Mutating an antibody against a YqgF/RNase H-like protein

The surface this antibody Fv covers is a patchwork of strand, helix and loop on a YqgF/RNase H-like domain-containing protein from Ignisphaera aggregans. Every structure here, and every verdict on whether binding improves, weakens or holds, comes from computation rather than measurement.

The target, possibly one domain of the protein: MDILNSYRALIKGIDENIKKINGIVLVDENGLKYINEMHIEIDGMILNIDVVGVEKSAIMSLIFSRTLSSEIKNIIIGIDYGEKIGLAVLVNSDIVFINSYRDRAIVLKIIKMFINSIDSARKIVRIGLPTKSHKGYNDFVNKLTNLLGDNVVIEFISENGSSRRKIGINGKKIDEDSLAAINIALQRVYNDEI

The starting antibody: VH: EVQLVESGGGLVKPGGSLRLSCAASGFTFSDNPMNWVRQAPGKGLEWVGRIRSKADGFPTDYAAPVKGRFTISRDDSKNTLYLQMNSLKSEDTAVYYCTTPNLGSRYAEGFGYWGQGTLVTVSS VL: QSVLTQPPSVSGAPGQRVTISCTGSSSNNGLIGFVYWYQQLPGTAPKLIIYGDNKRPSGVPDRFSASKSGPSASLAITGLQAEDEADYYCQSLGGISDGLFVFGTGTKVTVL

This is the structural model for those sequences.
């Protein structure tokens, strides 16, 4: 629920005359039957909550709304550790989630939610080296490692994030810690301008 | 069977240049970061630098004593790692090792496989 | 600049236990991330014997063990044998100013 509040998902209802829906459709079993019986064309993703579950459905809906792709090739999570922890989630090189938190448990919970909601993808978590103090850093890294399965690669990034590019998302300004997390994630994918 | 074979070491005068090569086999070279580590005679191990994979855009990292003088590159078509050493100093005299990460492990920041090393001597 | 401090040497008789400490200096951050240990036999390249603080690669005897507690790590060799006579190095991540990887100063283990 907190993830959706951070990014406000667009949910469209059913119009009686709808013949085609572009985007994300969340259904229960009755909704799926209705779509089939009314021959409604879906150009996008259908998520059956009764099969997938609420949490996974919410995460997958967020991912699809940002990537416009039903196929997930990779997920890359960038972490800027500090007093306030920056967190960025990239799917297929598209930014699907960014925020920053003072509470380390919230960050770990969000990472777990994203990683566990994606079944078949290359999974990478990148964490920056501490800049001033590493108090609590090793404890966080140990908890992160124990949280994630063996198929999730954990990588440490040494580059300084203080020389940051200005990046806007939906016209919204990005705080310094969230921007640093994006730059940490991107260090493995983009060296040059797009 | 992972194999790393360094070459190109030799005697060079201070201020000179030398290029080391590391031929790799037995693993997917193009998917992995590669490192150089050196050891001065009778001394301990010292990390020199790293180059990451093409998928990451070939980023490089260098230890402070060599930054600006050494350049790491790779040719994935030849499974070969390179170290270009310029402005060499007597302090650069060492056996230079090519290393892999801890292959197949989530704890990949270790050095899993090492070559036999190649000796670089910087002397006037 | 950054270096992990190890004792220069330790020794033990065959069958005994020896330990090797590895600590970050007070002027640097301590042990960052995971700790790795290497054995270097005379005239040979180093060999990874411990990864991820306390895990052994396949083929490394279980008489090698390691632990990490706070800013310090320790390698233990039990049942000391003549072939264990070597140099041992710890390794961790460095801070931003220290380079990406840092090794310990090295410890010579002497048997006898």
């Amino acid at each position: 629920m907190d993830i959706l509040n951070s990014y406000r998902a667009l949910i469209k209802g059913i119009d009686e005359n709808i013949k085609k829906i572009n985007g994300i459709v969340l259904v229960d079993e009755n909704g799926l039957k209705y779509i089939n019986e009314m021959h409604i064309e879906i150009d996008g993703m259908i998520l059956n909550i009764d099969v997938v579950g609420v949490e996974k459905s919410a995460i997958m809906s967020l991912i699809f709304s940002r990537t416009l792709s039903s196929e997930i090739k990779n997920i890359i999570i960038g972490i800027d550790y500090g007093e306030k922890i920056g967190l960025a989630v990239l799917v297929n090189s598209d930014i699907v989630f960014i925020n920053s938190y003072r509470d380390r448990a919230i960050v770990l919970k969000i990472i777990k939610m994203f990683i566990n909601s994606i079944d078949s993808a290359r999974k990478i978590v990148r964490i920056g080296l501490p800049t001033k103090s590493h108090k609590g850093y090793n404890d966080f890294v140990n908890k992160l490692t124990n949280l994630l399965g063996d198929n999730v690669v954990i990588e440490f990034i040494s580059e300084n994030g203080s020389s940051r590019r200005k990046i806007g998302i939906n016209g919204k300004k990005i705080d310094e810690d969230s921007l640093a997390a994006i730059n940490i994630a991107l260090q493995r994918v983009y060296n040059d301008e797009i | 069977e992972v194999q790393l074979v360094e070459s190109g070491g030799g005697l060079v005068k201070p201020g000179g240049s030398l290029r080391l090569s590391c031929a790799a086999s037995g693993f997917t070279f193009s998917d992995n970061p590669m490192n150089w580590v050196r050891q001065a005679p009778g001394k301990g191990l010292e990390w020199v630098g790293r180059i990451r994979s093409k998928a990451d855009g070939f980023p490089t990292d260098y230890a402070a004593p060599v930054k600006g003088r050494f350049t790491i590159s790779r040719d994935d078509s030849k499974n070969t790692l390179y170290l270009q050493m310029n402005s060499l100093k007597s302090e650069d005299t060492a056996v230079y090792y090519c290393t892999t990460p801890n292959l197949g492990s989530r704890y990949a920041e270790g050095f899993g496989y090492w070559g036999q090393g190649t000796l670089v001597t910087v002397s006037s | 600049q950054s270096v992990l401090t190890q004792p220069p040497s330790v020794s033990g008789a065959p069958g005994q236990r020896v330990t090797i400490s590895c600590t970050g200096s007070s002027s640097n951050n301590g042990l960052i991330g995971f700790v790795y240990w290497y054995q270097q036999l005379p005239g040979t390249a180093p060999k990874l014997i411990i990864y991820g603080d306390n895990k052994r690669p396949s083929g490394v005897p279980d008489r090698f063990s390691a632990s990490k507690s706070g800013p310090s790590a320790s390698l233990a060799i039990t049942g000391l044998q003549a072939e264990d006579e070597a140099d041992y190095y710890c390794q961790s991540l460095g801070g931003i100013s220290d380079g990406l990887f840092v090794f310990g100063t090295g410890t010579k283990v002497t048997v006898l």

Residues marked heavy or light belong to the antibody and are numbered sequentially along each chain. Each mutant is built on and compared with the template, the best design so far.

Is light Leu31→Ile a predicted upgrade? No, more of a sidegrade. Both residues hydrogen-bond to target Asn138 through their backbone, which probably explains why reshaping the side chain matters little. The template stays.

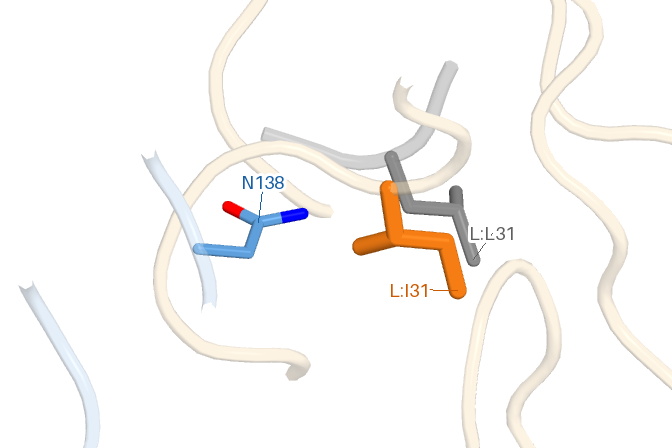
Light Leu31→Ile beside target Asn138, with the old side chain gray, the new one orange and the target blue. These views use one predicted model apiece and draw its polar contacts as dashes; the text counts only contacts that most of the models share.

Is weaker binding predicted with heavy Gly57→Gln, heavy Arg106→Trp and light Asn29→Leu? Yes, it is predicted to be far weaker, and the template stays. In the template, heavy Arg106 forms a salt bridge with target Asp150, light Asn29 rests against target His134, and heavy Gly57 has no lasting contact. Tryptophan cannot supply that charge, but the mutant cannot be placed reliably, and blame cannot be divided.

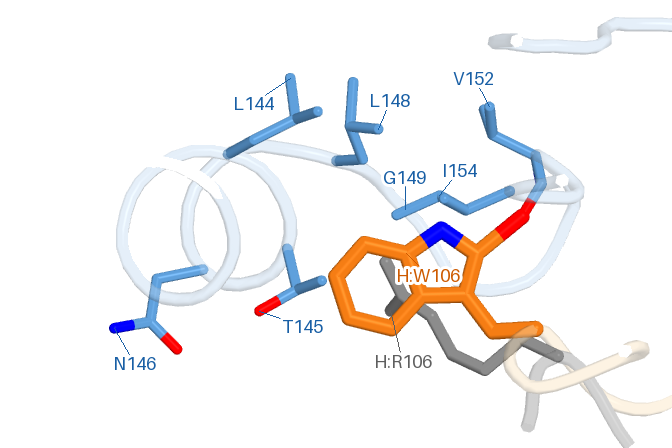
Heavy Arg106→Trp near target Thr145, Leu148, Val152 and Ile154.

With heavy Arg50→Ser, Pro59→Asn and Arg106→Ile, would the modelled antibody hold on more firmly? No, much less firmly, so these are dropped. Heavy Arg50 makes no regular contact and heavy Pro59 only grazes target Asn191. Losing the charge that pairs with target Asp150 is again a suspect, though the mutant's position is uncertain and the other mutations could disturb the heavy CDR-H2 region.

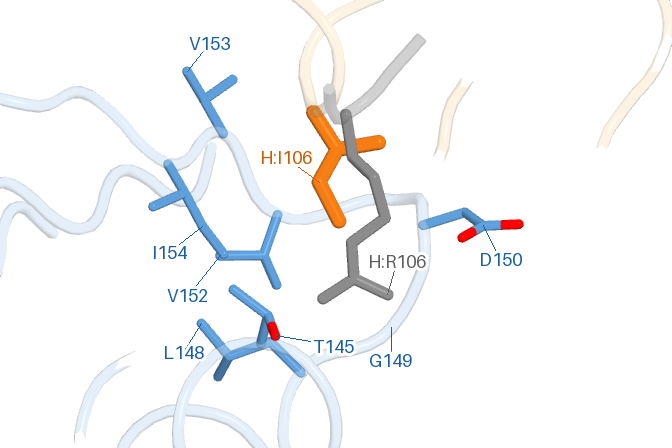
Heavy Arg106→Ile near target Asp150, Val152 and Ile154.

What happens to predicted affinity with light Gly33→Lys, Leu93→Gln and Ile96→Leu? It falls steeply, and the template is kept. Light Leu93 lies against target Leu129 and Phe156, light Ile96 meets target Thr131, and light Gly33 brushes target Asn138 and Phe156. Polar glutamine and long, charged lysine may suit this greasy patch poorly, but no dependable structure emerges to check.

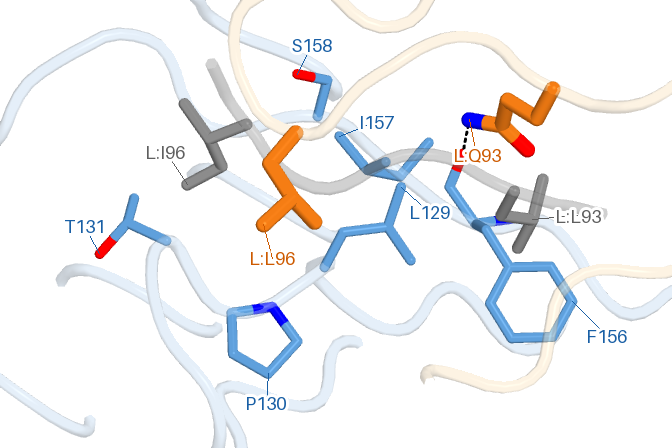
Light Ile96→Leu and Leu93→Gln near target Leu129, Thr131 and Phe156.

Do heavy Asp56→Asn, heavy Arg106→Met and light Gly95→Asn damage the interface? Yes, predicted binding suffers badly, and none is kept. Heavy Asp56 sits against target Arg188 and heavy Arg106 pairs with target Asp150, while light Gly95 has no stable contact. The mutant, which finds no convincing placement, loses charges that complement the target, although no single mutation is isolated.

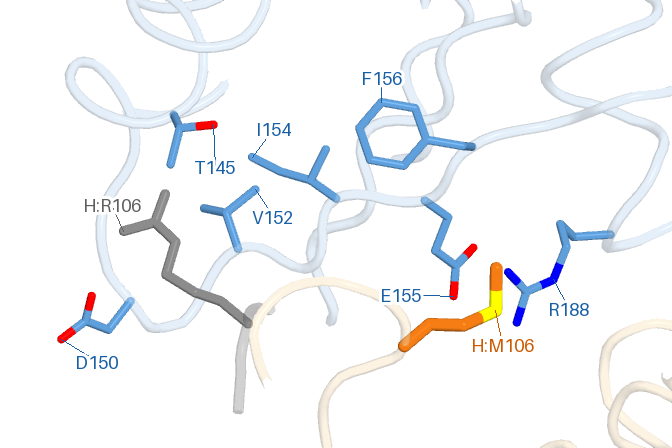
Heavy Arg106→Met, laid onto the template's pose, near target Asp150, Val152 and Ile154.

What do heavy Tyr107→Thr, light Gly33→Met and light Phe34→Thr do to the computed interaction? They loosen it greatly, leaving the template in place. Light Phe34 covers target Thr145 and Phe156, light Gly33 is at the edge of contact, and heavy Tyr107 has no steady partner. Removing the light-chain ring and enlarging its neighbour could spoil the fit, but the mutant's binding mode is unresolved.

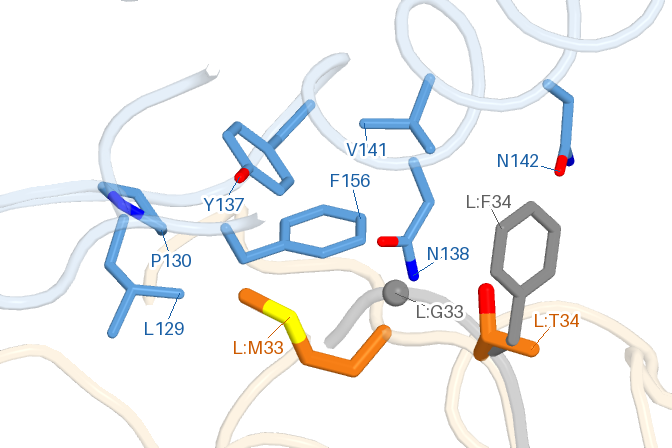
Light Gly33→Met and Phe34→Thr, laid onto the template's pose, near target Asn138, Val141 and Phe156.

Is the combination of heavy Arg52→Val, light Phe34→Val and light Ile96→Phe a predicted upgrade? No, a downgrade, and it is set aside. Valine cannot reproduce heavy Arg52's hydrogen bond to the target Gln187 backbone, and offers less surface than light Phe34. A bulky ring also replaces light Ile96 beside target Thr131. Without a trustworthy structure, any of these could be responsible.

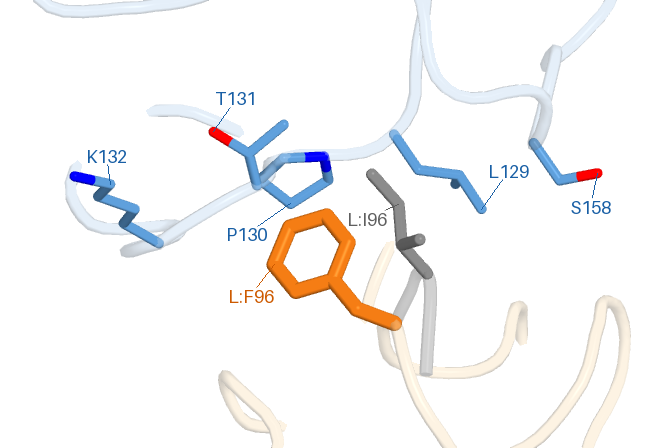
Light Ile96→Phe, laid onto the template's pose, near target Pro130, Thr131 and Ser158.

Is weaker binding expected with heavy Arg52→Lys? No, better binding is predicted, and this becomes the template. Arginine bonds to the target Gln187 backbone. Lysine hydrogen-bonds to and lies against Gln187, and adds a salt bridge with target Glu155. That pairing seems to outweigh both the nearby positive charge of target Arg126 and light Ile32's lost contact with target Tyr137.

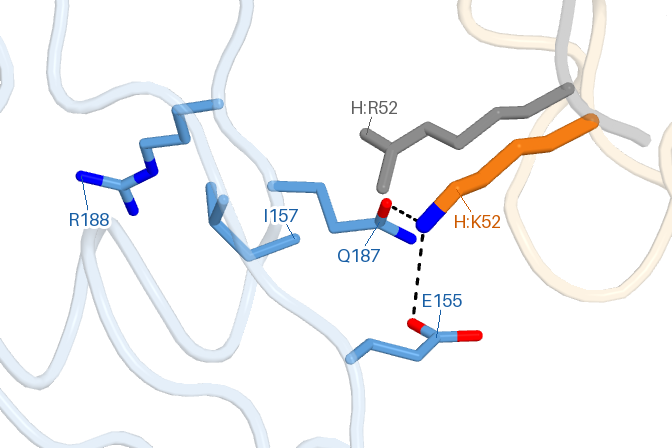
Heavy Arg52→Lys near target Glu155, Gln187 and Arg188.

With light Ile32→Leu, would the modelled antibody hold on more firmly? No, far less firmly, so the template stays. Isoleucine touches target Pro130, and leucine keeps that contact while also reaching target Tyr137. The contacts do not explain the loss.

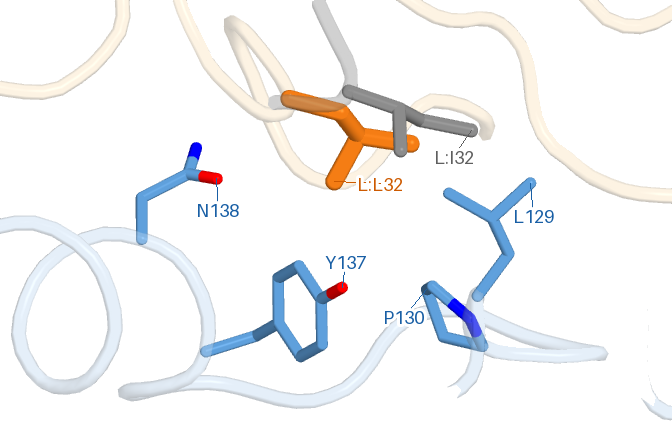
Light Ile32→Leu near target Pro130 and Tyr137.

What happens to predicted affinity with heavy Ala108→Arg, light Ile32→Leu and light Leu93→Val? It rises, and all three enter the template. Heavy Ala108 only skims the target's Val153 to Glu155 strand, whereas arginine settles against Val153. Light Val93 keeps leucine's contacts with target Leu129 and Phe156, and light Leu32 again adds target Tyr137. Since Leu32 fares badly alone, its companions presumably supply the gain or change its effect, but their shares are unknown.

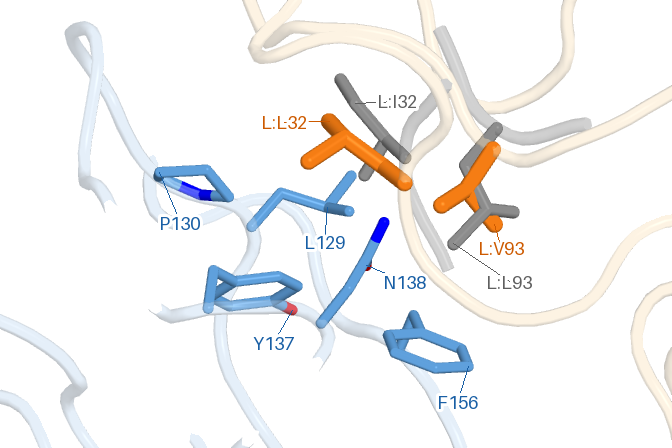
Light Ile32→Leu and Leu93→Val near target Leu129, Pro130, Tyr137 and Phe156.

Does light Leu100→Phe damage the interface? No, predicted binding holds, and the template is unchanged. Leucine just reaches target Leu129, Phe156 and Ser158, while phenylalanine presses on Leu129 and Phe156. Light Ile96 meanwhile loses touch with target Asn160, which may cancel the benefit.

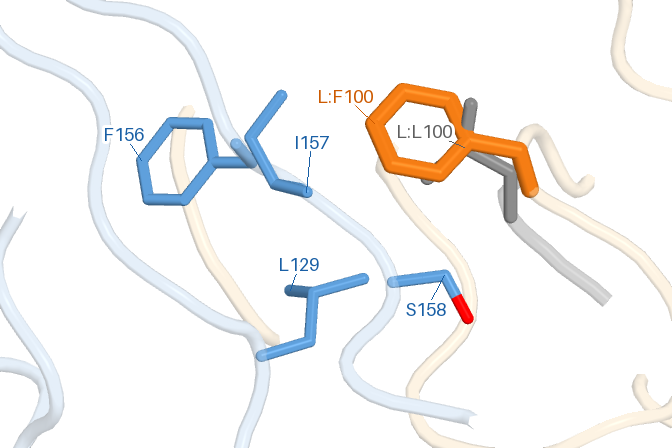
Light Leu100→Phe near target Leu129, Phe156 and Ser158.

What does heavy Gly110→Glu do to the computed interaction? It loosens it, and glycine stays. Neither residue has a steady target contact, but the antibody shifts. Heavy Arg108 gains a salt bridge with target Glu155, while heavy Arg106 and Glu109 lose hydrogen bonds to the backbones of target Val152 and Phe156, respectively. Glycine may let CDR-H3 take the shape those bonds need.

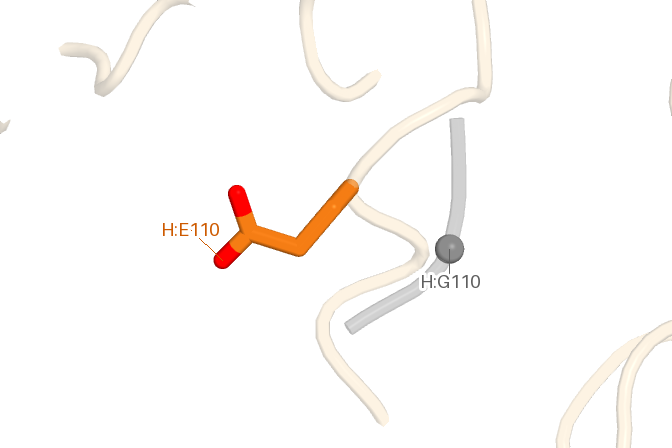
Heavy Gly110→Glu, with the template laid onto the new pose and no target residue near enough to draw.

Is the combination of heavy Pro59→Val, light Phe34→Val and light Leu100→Pro a predicted upgrade? No, a severe downgrade, and it is discarded. Light Phe34 now spans target Val141, Thr145, Ile154 and Phe156, while heavy Pro59 and light Leu100 make only glancing contacts. Valine probably underfills the ring's space, though removing or adding proline can also reshape loops, and the mutant has no settled position.

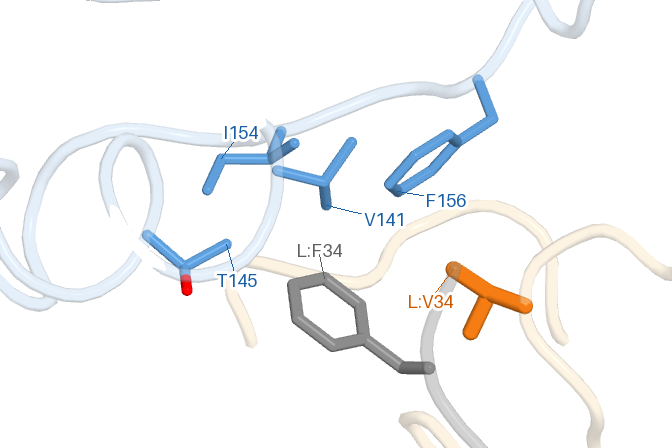
Light Phe34→Val near target Val141, Thr145, Ile154 and Phe156.

Is weaker binding predicted with heavy Asp56→Asn alone? Yes, it is expected to be far weaker, so aspartate stays. In this template it forms a salt bridge with target Arg126 and hydrogen-bonds to target Gln187. Asparagine is similar in size but neutral, and the mutant can no longer be placed with confidence. The negative charge therefore appears important.

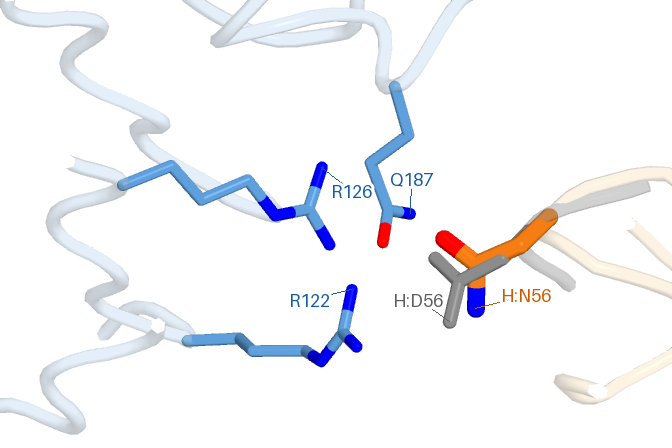
Heavy Asp56→Asn, laid onto the template's pose, near target Arg122, Arg126 and Gln187.

With light Ile96→Ser, would the modelled antibody hold on more firmly? Yes, and this becomes the template. Isoleucine leans on target Thr131, Glu159 and Asn160, whereas serine makes a backbone hydrogen bond with target Ser158. Heavy Asp56 gains a salt bridge with target Arg122, heavy Glu109 meets target Glu155, and light Leu32 reaches target Leu129. In exchange, heavy Tyr107 leaves target Thr145, and light Asn29 and Leu31 lose hydrogen bonds to target His134 and Asn138. The smaller residue may let the antibody reseat against this polar loop.

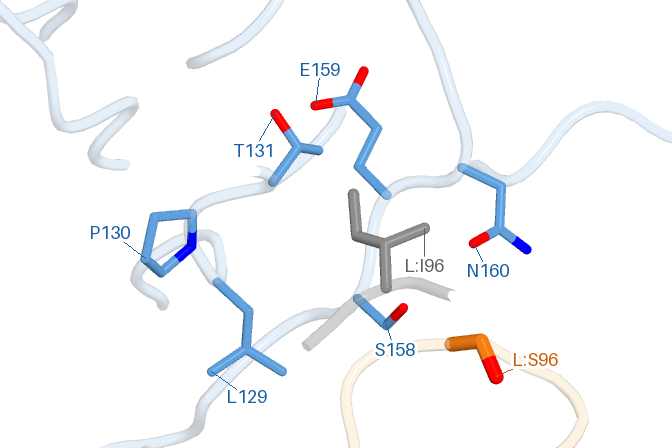
Light Ile96→Ser near target Thr131, Ser158, Glu159 and Asn160.

The best design carries heavy Arg52→Lys and Ala108→Arg with light Ile32→Leu, Leu93→Val and Ile96→Ser. It is predicted to bind far better than the start, with moderate confidence in the modelled interface.

Its sequence: VH: EVQLVESGGGLVKPGGSLRLSCAASGFTFSDNPMNWVRQAPGKGLEWVGRIKSKADGFPTDYAAPVKGRFTISRDDSKNTLYLQMNSLKSEDTAVYYCTTPNLGSRYREGFGYWGQGTLVTVSS VL: QSVLTQPPSVSGAPGQRVTISCTGSSSNNGLLGFVYWYQQLPGTAPKLIIYGDNKRPSGVPDRFSASKSGPSASLAITGLQAEDEADYYCQSVGGSSDGLFVFGTGTKVTVL

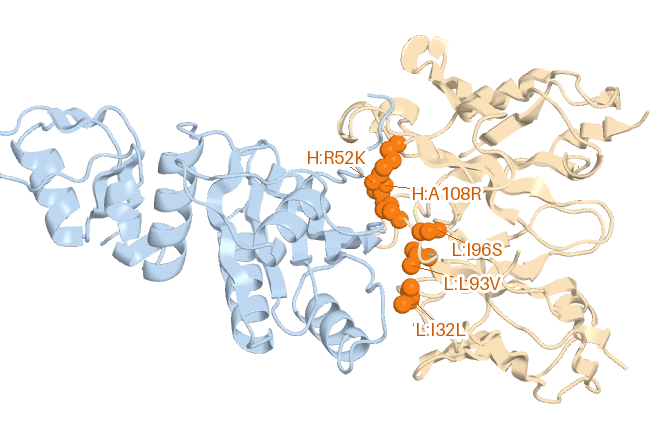
The final complex, with the target pale blue, the antibody pale orange and the mutated side chains as orange spheres.

What does this target want? The predictions favor matched charges from the heavy chain: lysine at 52 for target Glu155, aspartate at 56 for target Arg122 and Arg126, and arginine at 106 for target Asp150 and the surrounding backbone. Heavy Glu109 bonds to the target Phe156 backbone, apparently helped by glycine at heavy 110.

From the light chain, they favor hydrophobic side chains at 32, 34 and 93, covering target Leu129, Pro130, Ile154 and Phe156, with an aromatic ring at 34. Small serine suits light 96, where the loop's backbone bonds to target Ser158.

They disfavor neutralizing heavy Asp56, putting glutamate at heavy 110, and introducing light Leu32 on its own. Replacing heavy Arg106 or shrinking light Phe34 also looks risky, though both are tested only alongside other mutations.